Client: What surface does this minibinder cover on its target, the protein component of ribonuclease P from Eubacteriales?

Target sequence: MRFTKSLNQNADFHRLYRRGKKDFSKTIAVYFRRNGGRGQRLGITVSAKLGGAVVRNRLKRRIREMYRIREERMVPGYDIVIVARAALIGAPFSRLERDFDRIFIKNGLMTVEKP

Starting binder: MTFKEFFRSMGFSESVLDAFSEEELQFFKDDLGWSPETFAEFMLEEARERGDPAAGLSKEELARRLREFL

Here is the predicted structure of the unmutated complex.
């Protein structure tokens, strides 16, 4: 990541779950909230119920990479948590891309791609 | 029994329960994979922020009852 910091405090995740806006797809859920100018922060949650460490780390890497590729298009000033859902296991990468782009563009978290 | 029926039986008021839908409470359990302890802590935090009498519940007792419900 070039500009995005990690959310790493449990309280920050909980605050998003209590007070954040949210949108859901089959592969991911996204919680988000403006952070009052602290820059861009991202957390990724993959439940132990989705599988062992290899499976969970792969899902985290897929989500993180998708965000990284799109990082320059992100609207600054958001705290974001992306939650992997069970349908992400075995989903083609293109389905995750479609779900990600729909949620992020629809909710004003990311601009439409530009040169 | 629904999540809201359970929490209501533990003394949570409608102001706390109205903050979440049944679907969202289920999402916390299934998609976030919360333990009863985490779930209890989260709900007590919300009760505290709203000034709800349920804020006085023991986290350990709520988690124990929640484990039995789940």
């Amino acid at each position: 990541m070039r500009f995005t910091k990690s959310l790493n405090q449990n309280a920050d995740f909980h605050r998003l779950y209590r007070r954040g806006k949210k949108d859901f797809s089959k592969t991911i859920a996204v919680y988000f909230r403006r952070n009052g100018g602290r820059g861009q922060r991202l957390g990724i949650t993959v439940s132990a119920k989705l599988g062992g460490a290899v499976v969970r780390n792969r899902l985290k890497r897929r989500i993180r990479e998708m965000y990284r590729i799109r990082e320059e298009r992100m609207v600054p000033g958001y705290d974001i948590v992306i939650v992997a859902r069970a349908a992400l296991i075995g989903a083609p990468f293109s389905r995750l891309e479609r779900d990600f782009d729909r949620i992020f563009i629809k909710n004003g978290l990311m601009t439409v791609e530009k040169p | 029994m629904t999540f809201k029926e359970f929490f209501r039986s533990m003394g949570f008021s409608e102001s706390v329960l109205d903050a979440f839908s049944e679907e969202e409470l289920q999402f916390f359990k299934d998609d976030l994979g919360w333990s009863p302890e985490t779930f209890a802590e989260f709900m007590l935090e919300e009760a505290r922020e709203r000034g709800d009498p349920a804020a006085g519940l023991s986290k350990e007792e709520l988690a124990r009852r929640l484990r039995e419900f789940l």

Consultant: It covers a hydrophobic patch formed by target Y17, on a helix, and F24, A29, Y31 and V83, on strands. Around it lie the target's positively charged R18, R19, K22, K49 and R85. All the structures and outcomes here are predicted, and none is measured.

Client: The first round changes binder E to N at position 45, in helix 4. What happens?

Consultant: The prediction is essentially unchanged. Binder E45 forms a salt bridge with target R18, which the shorter, neutral asparagine only grazes, while binder W34 gains contact with target H14. That bridge seems dispensable. The starting design remains the running best.

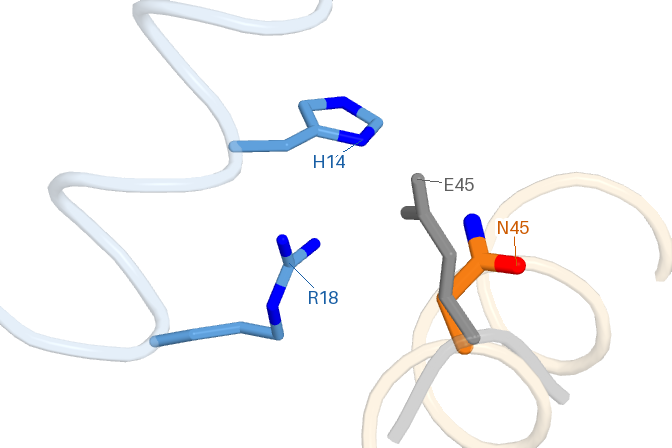
E to N at position 45, with the old side chain gray, the new one orange, and target H14 and R18 blue. Dashes in these pictures mark polar contacts in a single prediction; the text goes by what most predictions agree on, which may be fewer bonds.

Client: And L to N at position 32, in helix 3?

Consultant: A large predicted loss. Leucine rests against target Y17 and V83, but with asparagine no reliable complex emerges. A polar amide probably sheds water here without finding compensating hydrogen bonds.

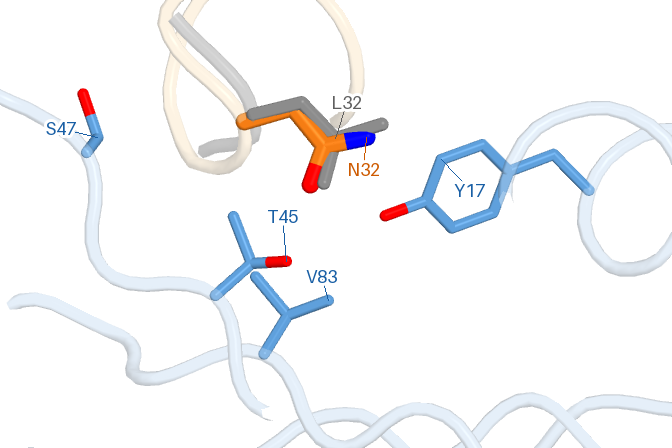
L to N at position 32, with target Y17, T45, S47 and V83.

Client: What about L to Q at position 32?

Consultant: The predicted loss is again large, and the binder's placement is uncertain. Glutamine reaches further than asparagine, so polarity beside target Y17 and V83 is a likelier problem than length.

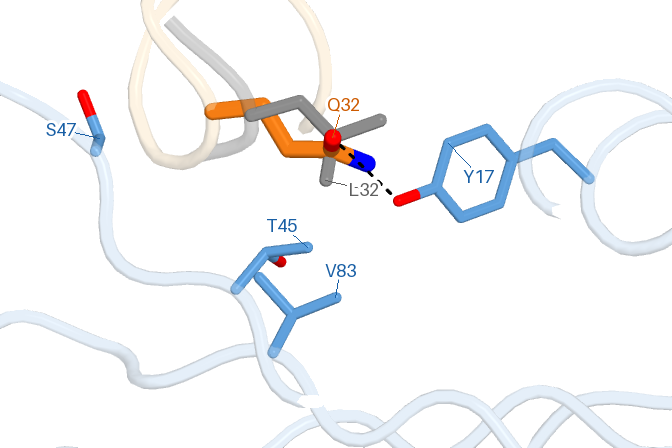
L to Q at position 32, near target Y17, T45, S47 and V83.

Client: How does F to V at position 28 fare?

Consultant: It brings a large predicted loss. The helix 3 phenylalanine lies against target Y17, and the variant has no dependable docking. Valine is hydrophobic too, but presumably cannot replace the ring's broad surface.

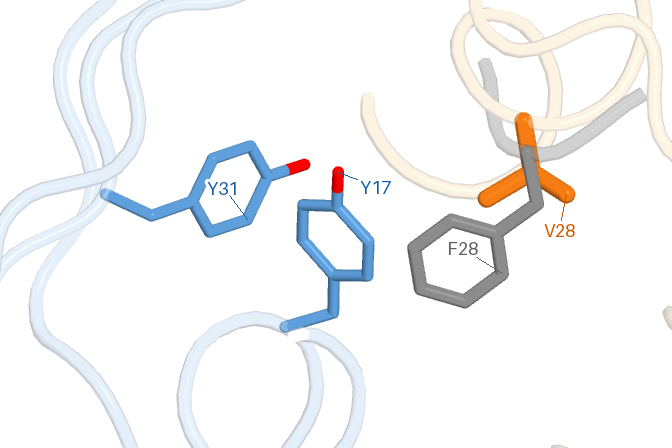
F to V at position 28, with target Y17 and Y31.

Client: And L to V at position 32?

Consultant: A predicted gain, and this becomes the running best. Valine touches target Y17 and V83 just as leucine does, which fits a need for nonpolar character here. The contacts don't explain why the smaller residue does better.

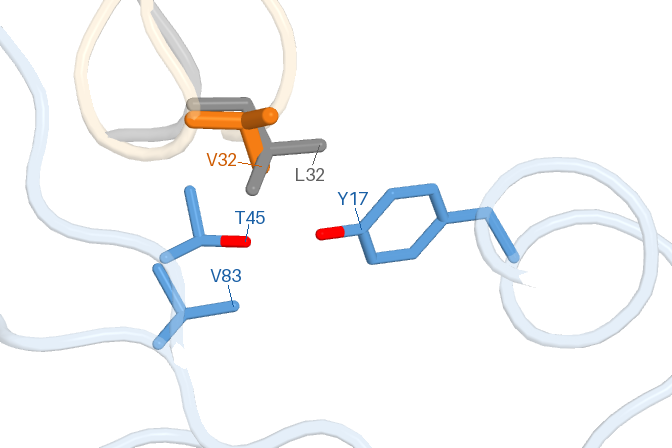
L to V at position 32, beside target Y17, T45 and V83.

Client: With V32 carried forward, what does D to S at position 31 do?

Consultant: It causes a large predicted loss. Binder D31, in helix 3, forms a salt bridge with target R85. Serine has no charge to offer, which may be why no convincing complex appears.

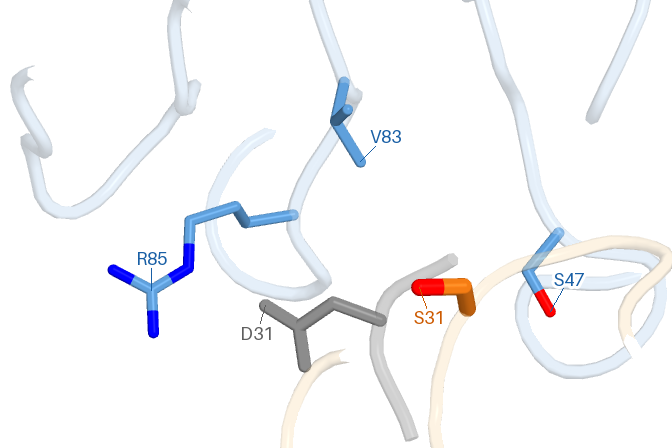
D to S at position 31, overlaid on the earlier design's pose, with target S47, V83 and R85.

Client: What comes of E to I at position 24, in the same helix?

Consultant: A large predicted loss. Glutamate lies along target K22, pairs with its charge and hydrogen-bonds to target Y31. Isoleucine offers only packing, against target K22 and F24. Binder F20 also loses target R18, and binder E46 its bridge to R19, so the polar links may help seat the whole binder.

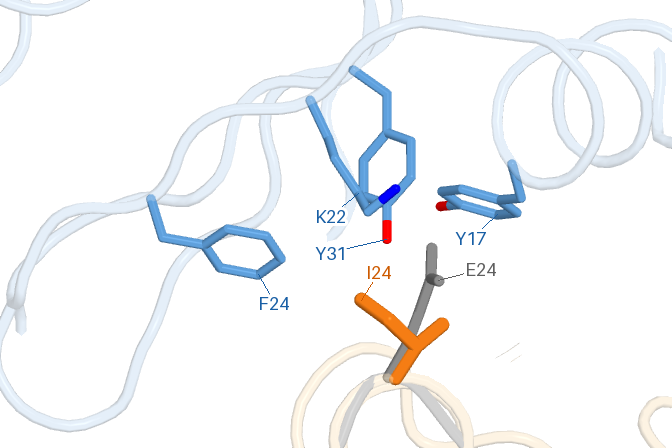
E to I at position 24, with target Y17, K22, F24 and Y31.

Client: And F to R at position 42, in helix 4?

Consultant: That round gives a large predicted loss. Phenylalanine nestles among target H14, Y17 and R18, whereas the variant cannot be placed reliably. Arginine likely gives up ring packing while bringing positive charge to an already positive surface.

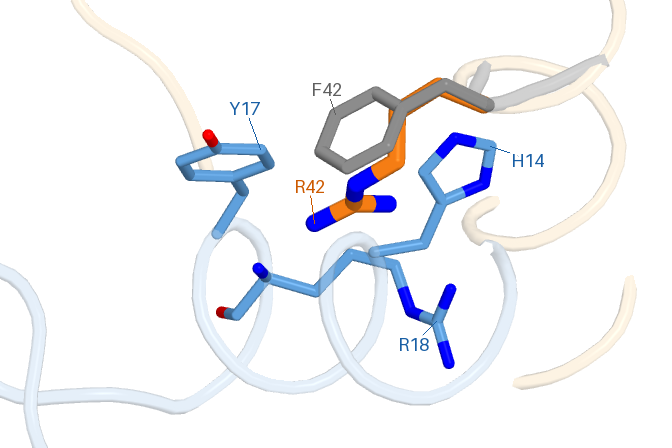
F to R at position 42, overlaid on the earlier design's pose, with target H14, Y17 and R18.

Client: How about K to A at position 29, in helix 3?

Consultant: The prediction holds level, so lysine stays. Alanine removes a positive charge near target K49 and keeps the backbone hydrogen bond to it. The repulsion apparently costs little.

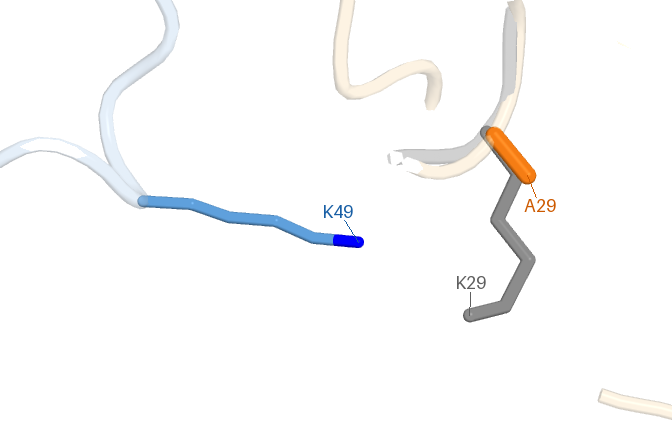
K to A at position 29, beside target K49.

Client: What about F to L at position 42?

Consultant: The result is a large predicted loss, with no trustworthy arrangement of the pair. Leucine adds no charge, so the fit against target H14, Y17 and R18 seems to depend on phenylalanine's size or flat ring.

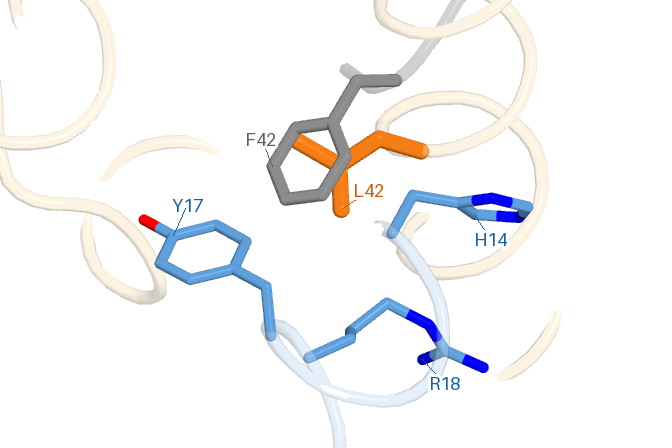
F to L at position 42, among target H14, Y17 and R18.

Client: And E to Y at position 24?

Consultant: A large predicted loss, with the docking left unresolved. Tyrosine can hydrogen-bond, but it is bulky and neutral, probably a poor substitute for a carboxylate linking target K22 and Y31.

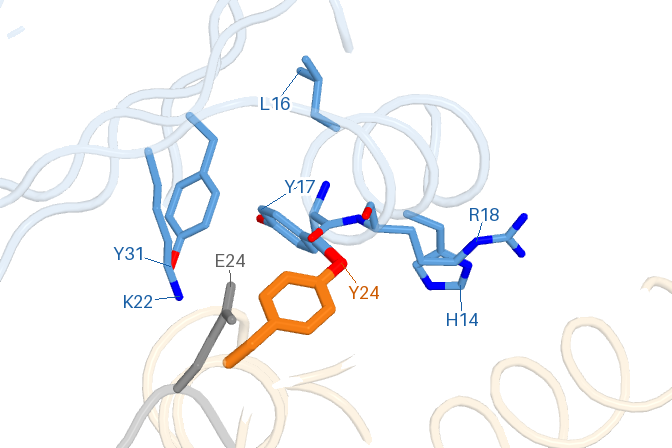
E to Y at position 24, with target residues including Y17, K22 and Y31.

Client: What follows from K to L at position 29?

Consultant: No appreciable predicted change, and the running best stands. The backbone bond to target K49 persists, as expected of a contact that needs no particular side chain. Binder D30 loses its salt bridge to K49 at no evident cost.

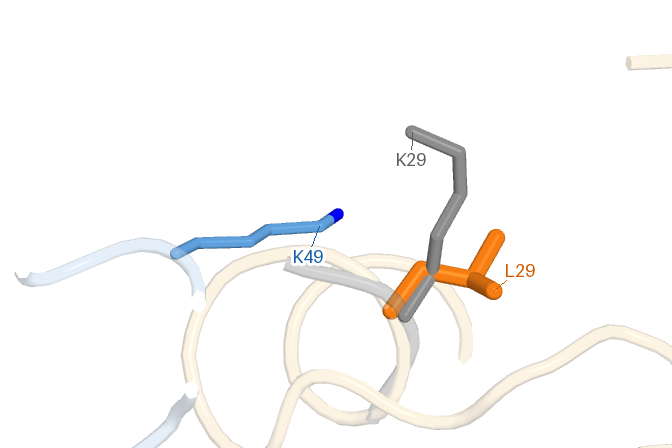
K to L at position 29, near target K49.

Client: And E to A at position 45?

Consultant: It is predicted to be about neutral and is not kept. In the running best, E45 hydrogen-bonds to target H14 and bridges to R18, while alanine hardly reaches R18. As with asparagine, those polar contacts appear to add little.

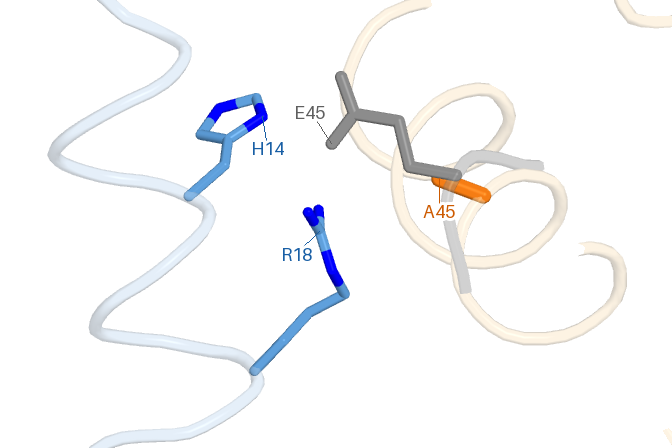
E to A at position 45, with target H14 and R18.

Client: How does D to Y at position 31 turn out?

Consultant: As a large predicted loss. Tyrosine packs against target L50, R85 and A86, but the salt bridge to R85 goes, and binder V32 comes off target V83. Together with the serine result, this suggests that charge matters more here than added surface.

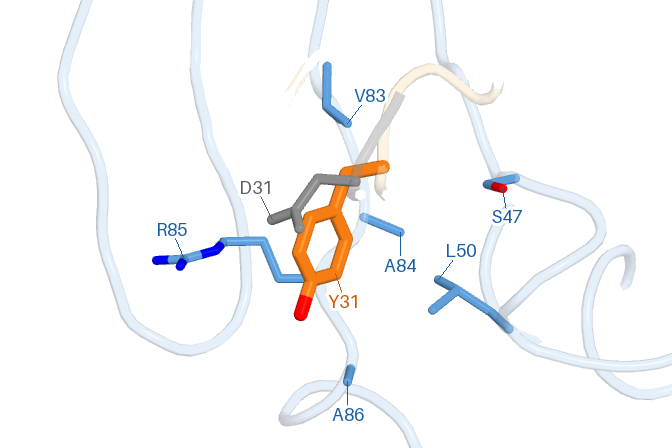
D to Y at position 31, with target residues including L50, V83, R85 and A86.

Client: What about E to F at position 24?

Consultant: The predicted loss is large, and no credible binding mode emerges. Like isoleucine and tyrosine, phenylalanine cannot pair with the charge on target K22. All three are also bulky, so shape may contribute.

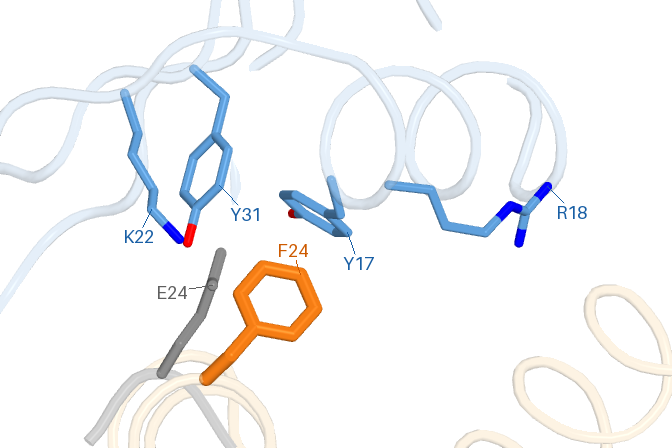
E to F at position 24, near target Y17, R18, K22 and Y31.

Client: And E to Q at position 49, in helix 4?

Consultant: This gives a predicted gain and a new running best. Salt bridges to target R18 and R19 give way to a hydrogen bond with R19. Binder F42 gains a backbone hydrogen bond to R18, and binder D31 adds packing on target R85. Binder E45 trades its polar links to target H14 and R18 for packing against R18, which binder E46 gives up. Less crowding of negative charge may let the helix settle, but no single contact can take the credit.

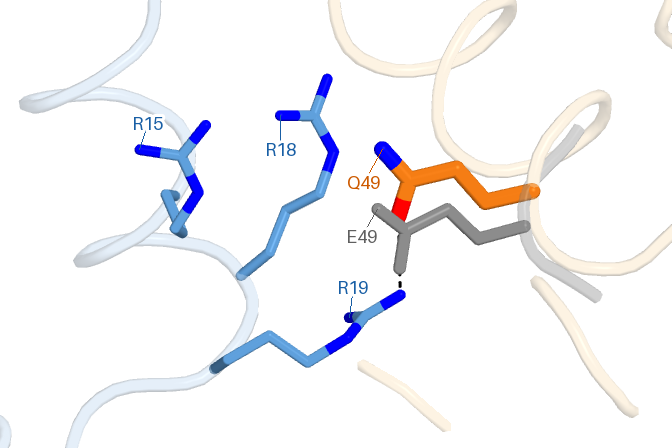
E to Q at position 49, with target R15, R18 and R19.

Client: With V32 and Q49 in place, what does E to R at position 46 do?

Consultant: It produces a large predicted loss. Binder E46 bridges from helix 4 to target R18 and R19, whereas arginine merely leans on R18. The binder also loses the F42 and Q49 hydrogen bonds and the E45 packing, plausibly through charge repulsion.

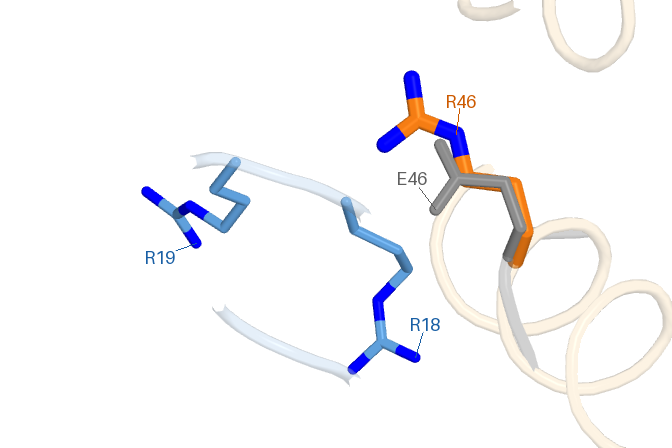
E to R at position 46, beside target R18 and R19.

Client: And E to D at position 45?

Consultant: A predicted loss, though a more moderate one. Glutamate rests on target R18, and the shorter aspartate scarcely touches it. Reach alone is a weak explanation, since alanine and asparagine are tolerated in earlier designs. Perhaps that packing matters more alongside Q49, or aspartate's charge sits poorly in this helix.

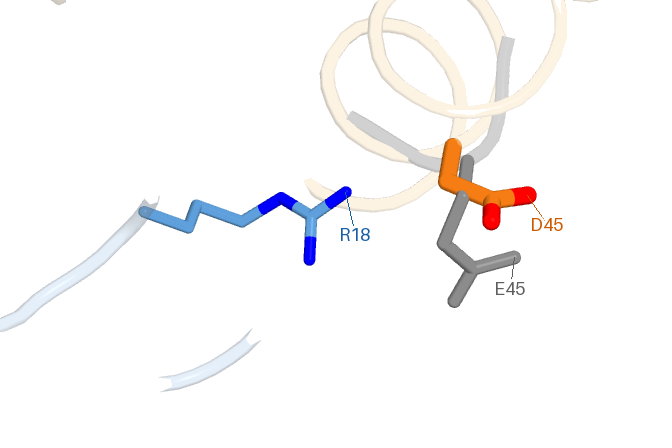
E to D at position 45, near target R18.

Client: Which design is best overall?

Consultant: The one combining L to V at position 32 with E to Q at position 49. It shows a large predicted gain over the start, and its interface is modelled with confidence.

Final binder: MTFKEFFRSMGFSESVLDAFSEEELQFFKDDVGWSPETFAEFMLEEARQRGDPAAGLSKEELARRLREFL

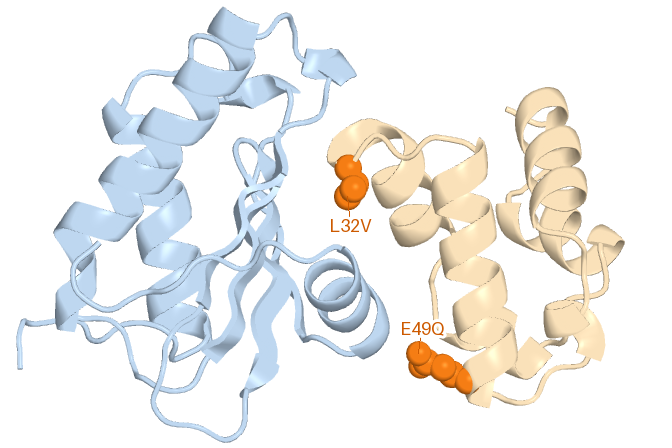
The final complex, with the target pale blue, the binder pale orange, and the edited V32 and Q49 side chains as orange spheres.

Client: So what does this target want from a binder?

Consultant: The predictions favor a hydrophobic center with well-placed acids around it. The center calls for aromatic rings at binder 28 and 42, against target Y17, and a compact nonpolar residue at 32, against target Y17 and V83. Binder F27 and W34 also cover this patch, though no edit tests them.

Around it, they favor binder E24 facing target K22 and Y31, D31 facing target R85, and E46 facing target R18 and R19. Not every salt bridge helps: neutral glutamine is preferred at binder 49. Positions 29 and 45 look more forgiving, apart from aspartate at 45. The predictions argue against polar amides at 32, smaller aliphatic residues at 28 or 42, arginine at 42 or 46, and giving up the acids at 24 or 31, even for extra packing.